# Design review: a minibinder against ribosomal protein bS18-alanine N-acetyltransferase

The target is a bacterial enzyme that acetylates the N-terminal alanine of ribosomal protein bS18.

Target sequence: MSSLVEVTGDNFPTFQWDILEIERTSFPSPWDLNSFSSEIGRSISHLWTLLIDEVLKGYICFWIFANETHLMNIAVHPEWRGKGLGEGLLCKMIEVGISKGAKTAWLEVRPSNLVARSLYEKAGFKEVGFRPRYYKETNEDAIIMSLPLLSA

Starting binder, 69 residues: SEEEKAERAIERAKEEFKRRYRELGAENVSPMALIYTIGPGLKSGEAFQRLKREVADFIAEYLKEQAEQ

The site lies mainly on the target's strands, where aromatic W63, F65 and W106 sit among polar E68, H70, E108 and R131, with loops contributing R42, A66, N67 and Y134. The starting binder meets it chiefly through helices 2 and 3. All structures here are computer models, and every effect on binding is predicted from them, not measured.

## Round 1: K52T

With K52T, the modelled complex seems just as tightly bound. In helix 3, the lysine rests against target W63, hydrogen-bonds to H70 and forms a salt bridge with E108. Threonine only grazes W63, so those polar bonds look dispensable in this parent. K52 stays.

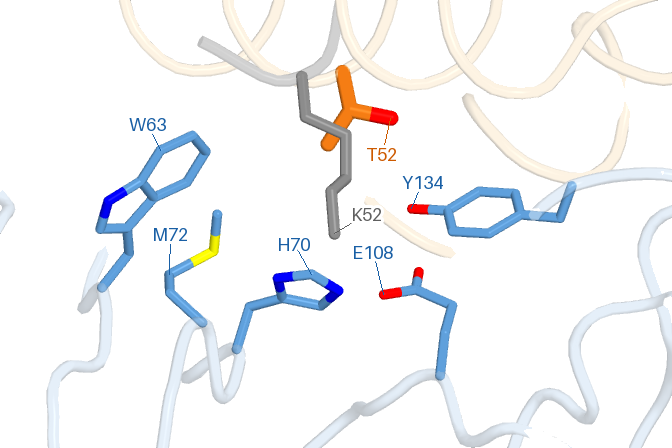
K52T with target W63, H70 and E108, showing the old side chain in gray, the new one in orange and target residues in blue. Throughout, dashed lines are the polar contacts of just the one model drawn; only those that persist from model to model count as bonds in the text.

## Round 2: A56G

A56G, when placed in the parent, leaves predicted binding where it was. Helix 3 loses a methyl group that lies against target W63 and F65, while binder L63 picks up contact with F65, which may compensate. The parent keeps alanine.

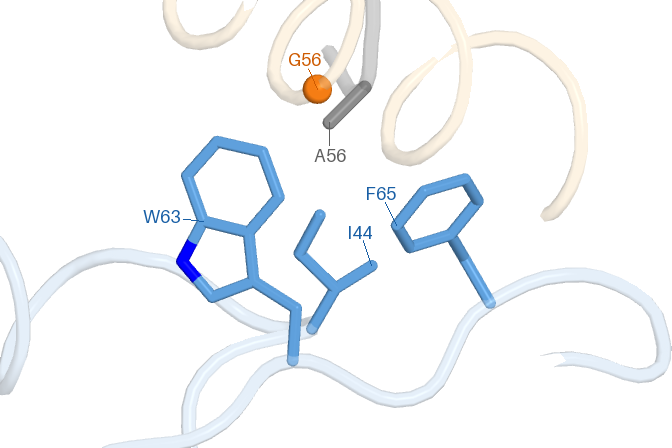
A56G beside target I44, W63 and F65.

## Round 3: A33Q

A33Q appears to have no effect on computed binding. Both side chains lean on target W106 from helix 2, suggesting that glutamine's extra length and amide add nothing useful. The mutation is set aside.

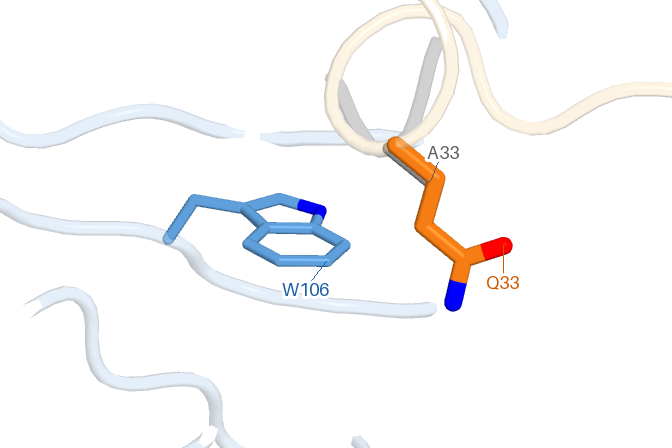
A33Q next to target W106.

## Round 4: M32N

With M32N, the complex is predicted to hold together about as well. Methionine in helix 2 lies against target E68, H70 and W106. Asparagine keeps the W106 contact and the backbone hydrogen bond to target E68, and replaces the other packing with hydrogen bonds to E68 and H70. The trade seems even, and M32 remains.

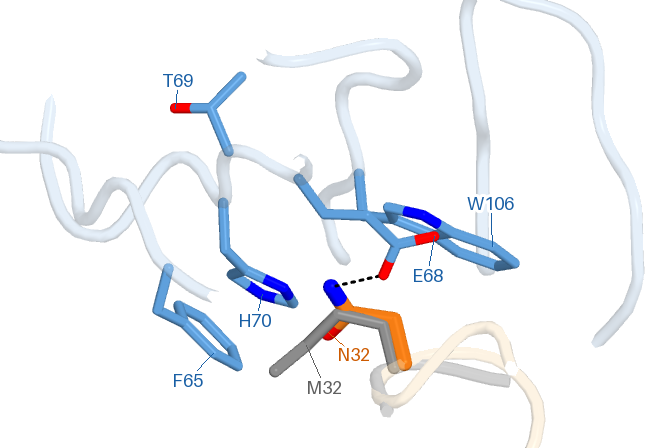
M32N among target E68, H70 and W106.

## Round 5: E68A

Placed in the parent, E68A shifts predicted binding favorably by a large margin. This is the binder's own E68, near the end of helix 3, where neither side chain holds a lasting target contact. Elsewhere, binder L42 gains a backbone hydrogen bond to target R131, and binder G45 loses one to target Y134. Removing a charge or favoring the helix may act indirectly, but the contacts do not explain so large a gain. The E68A variant becomes the parent.

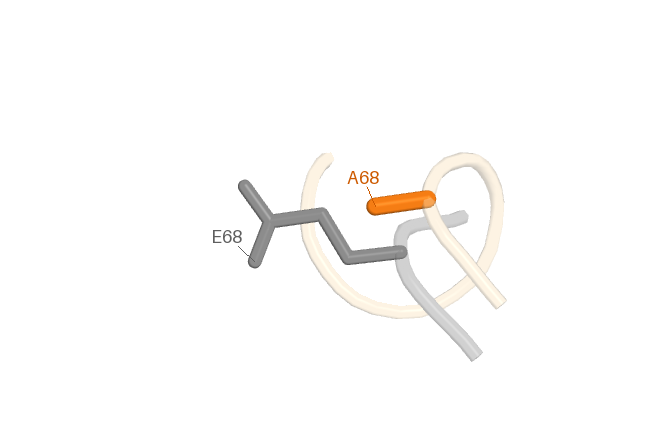
E68A on the binder, with no target residue near enough to draw.

## Round 6: V29I

V29I appears to impair predicted binding severely. Valine, in the loop before helix 2, brushes target N67, whereas isoleucine makes no stable contact. The backbone bond to target R131 passes from binder L42 to Y36, and binder G45 regains its bond to target Y134. The extra bulk may reseat the binder, and V29 is retained.

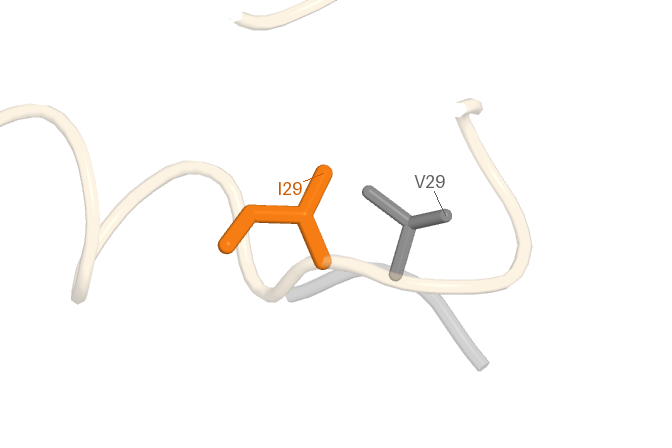
V29I, with no target residue within drawing distance.

## Round 7: K52L

With K52L, the modelled complex seems far more loosely bound. Leucine still meets target W63 but gives up H70 and E108, and binder E46 loses contact with target K136. Threonine shed the same polar bonds without cost, so their loss alone is an unlikely cause. A bulkier hydrophobe may suit this polar spot poorly, though the parent also differs between the two rounds. Lysine stays.

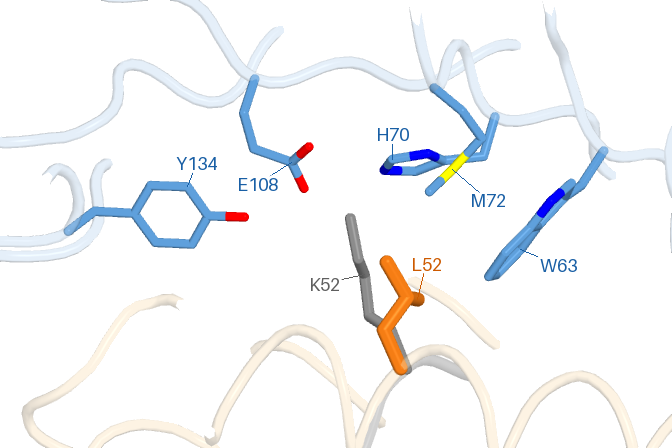
K52L amid target W63, H70 and E108.

## Round 8: L42R

L42R, introduced into the parent, gives a large unfavorable shift in computed binding. This binder loop position loses its backbone hydrogen bond to target R131 and brings a positive charge near target R133, making repulsion a plausible cause. Binder Y36 and P40 gain backbone bonds to R131, while binder L63 leaves target A66. The mutation is dropped.

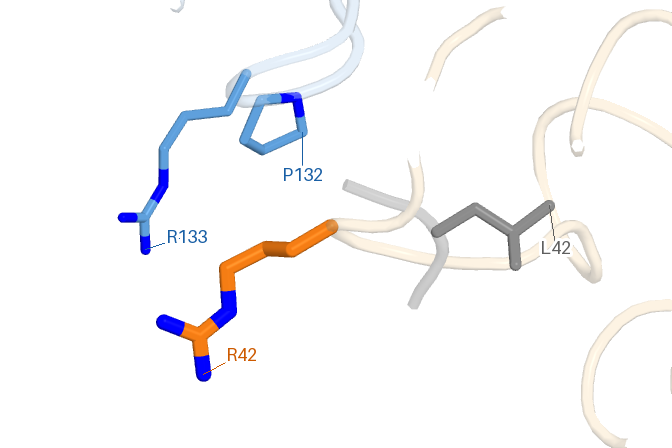
L42R near target P132 and R133, with the old binder laid onto the new pose.

## Round 9: P40E

P40E appears to weaken modelled binding. Proline and glutamate alike only skim target R131 from helix 2. Contacts vanish elsewhere, between binder E46 and target K136 and between binder L63 and target A66, but the local contacts offer no explanation. The parent is unchanged.

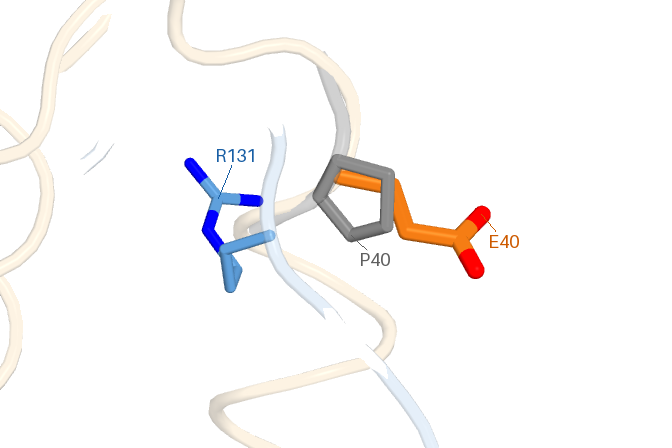
P40E beside target R131.

## Round 10: F17Y

With F17Y, the predicted complex seems more tightly bound. Phenylalanine in helix 1 has no persistent target contact, while tyrosine just reaches target A66. Binder E46 loses its contact with target K136. The added hydroxyl may suit the interface rim, although so light a touch is thin evidence. F17Y joins E68A in the parent.

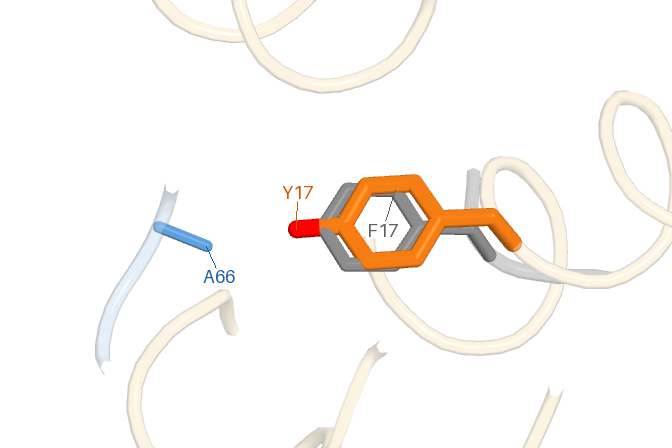
F17Y near target A66.

## Round 11: P40A

P40A, when placed in the parent, shifts predicted binding favorably. The glancing contact with target R131 is unchanged and does not account for the gain. Alanine restores the backbone NH that proline lacks, but so did glutamate, so removing proline cannot be the whole reason. A small, uncharged side chain may help. P40A is carried forward.

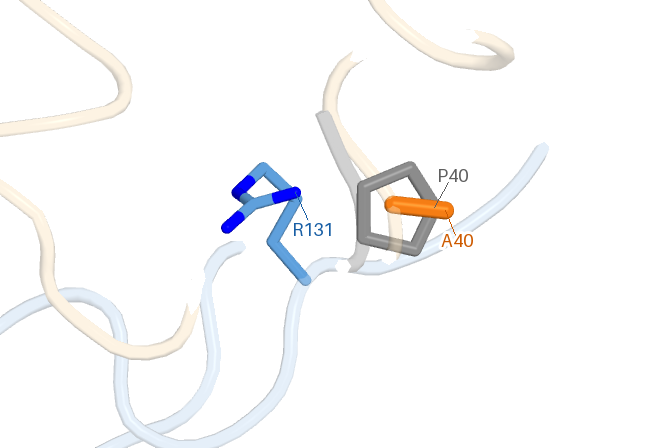
P40A alongside target R131.

## Round 12: A40E

A40E appears to make no difference to computed binding. Either residue lightly touches target R131. Glutamate thus matches alanine here despite trailing proline in round 9. Its effect may depend on the parent, which now carries F17Y, but the contacts do not resolve this. A40 stays.

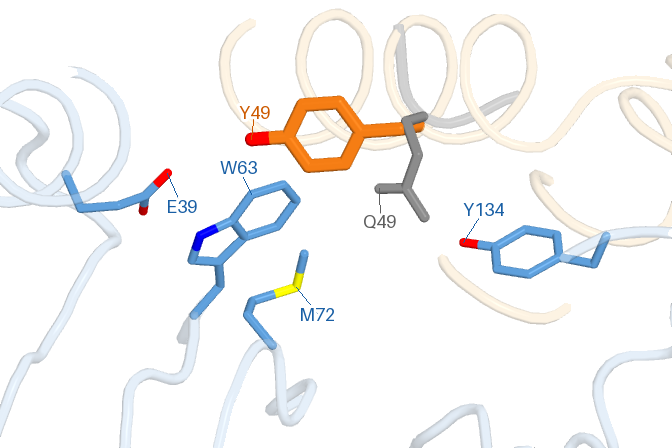
A40E next to target R131.

## Round 13: I59Y

Before this round, one intervening mutation in the same parent, Q49Y, needs its own account, and the order of the three is Q49Y, then A40E, then I59Y.

With Q49Y, the modelled complex seems just as tightly bound. In helix 3, glutamine's hydrogen bond and packing with target Y134 give way to tyrosine's contacts with target W63 and M72, apparently an even exchange. Q49 stays, so A40E and I59Y share its parent.

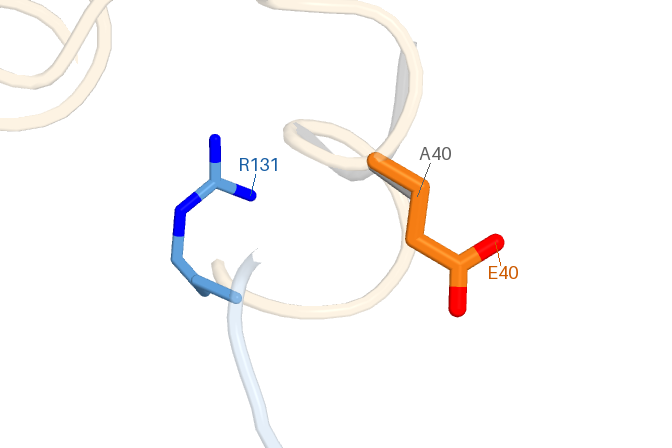
A40E with target R131.

## Round 14: I59Y

I59Y, placed in the parent, shifts predicted binding unfavorably. Both residues meet target F65 from helix 3. Binder I35 gains contact with F65, while binder M32 stops packing against target E68, suggesting that the larger ring disturbs the seating of helix 2. Isoleucine is retained.

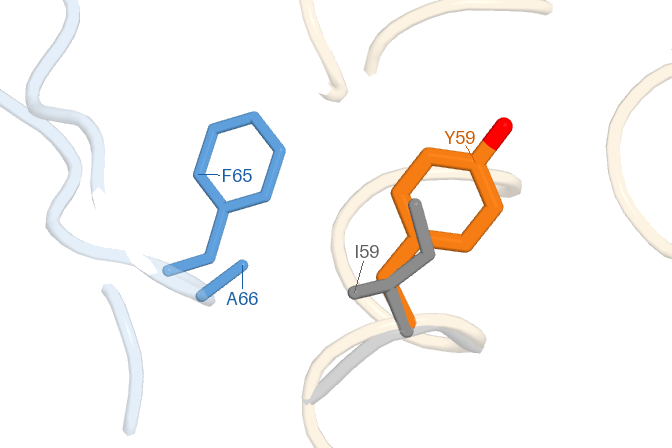
I59Y beside target F65 and A66.

## Round 15: R20Q

R20Q appears to have no effect on modelled binding. Neither residue engages the target steadily from helix 1, so this charge probably matters little to the interface. The parent keeps R20.

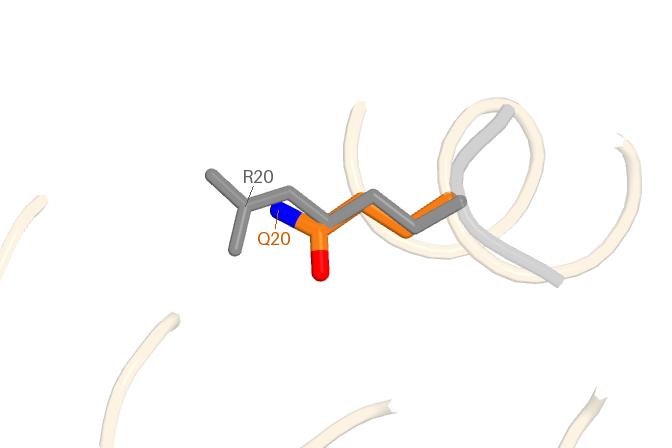
R20Q, with no target residue close enough to show.

## Round 16: G45E

With G45E, the computed complex seems as tightly bound as before. In helix 3, glutamate turns a faint contact with target Y134 into packing, but approaches the negative charge of target E137. The two effects may cancel, and G45 remains.

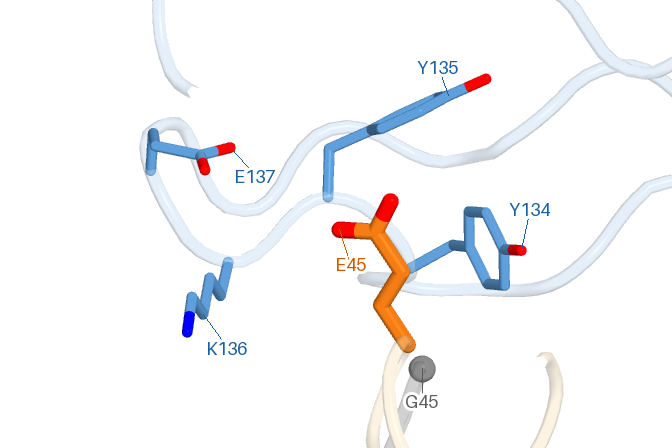
G45E near target Y134, K136 and E137.

## E68A/F17Y/P40A

The best variant in the series is E68A/F17Y/P40A. It is predicted to bind far better than the start, with a confidently modelled interface.

Final sequence: SEEEKAERAIERAKEEYKRRYRELGAENVSPMALIYTIGAGLKSGEAFQRLKREVADFIAEYLKEQAAQ

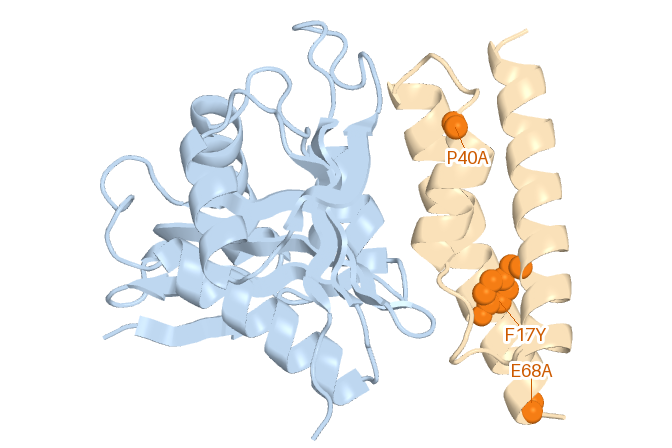
The whole final complex, with the target in pale blue, the binder in pale orange and the E68A/F17Y/P40A side chains as orange spheres.

## What the target wants from a binder

The predictions favor nonpolar cover for the target's aromatic residues. Binder P31, M32, A56 and I59 surround target F65, binder M32, A33 and Y36 cover target W106, and binder F48 lies against target R131 and Y134. Polar groups complete the interface: binder S30 bonds to target E68, binder Y36 and K52 to target H70 and E108, and binder R53 and D57 to target E39 and R42, respectively. Backbone bonds link binder A26, E27 and V29 to target N67, and binder G39 and L42 to target R131. Many of these positions are never varied, so their importance is inferred from contacts.

The predicted gains come from outside this core, with tyrosine at binder position 17 and alanine at 40 and 68. The models tolerate M32N, A33Q, Q49Y, K52T and A56G individually. They disfavor extra bulk at binder positions 29 and 59, leucine at 52 beside target H70 and E108, and arginine at 42 near target R133.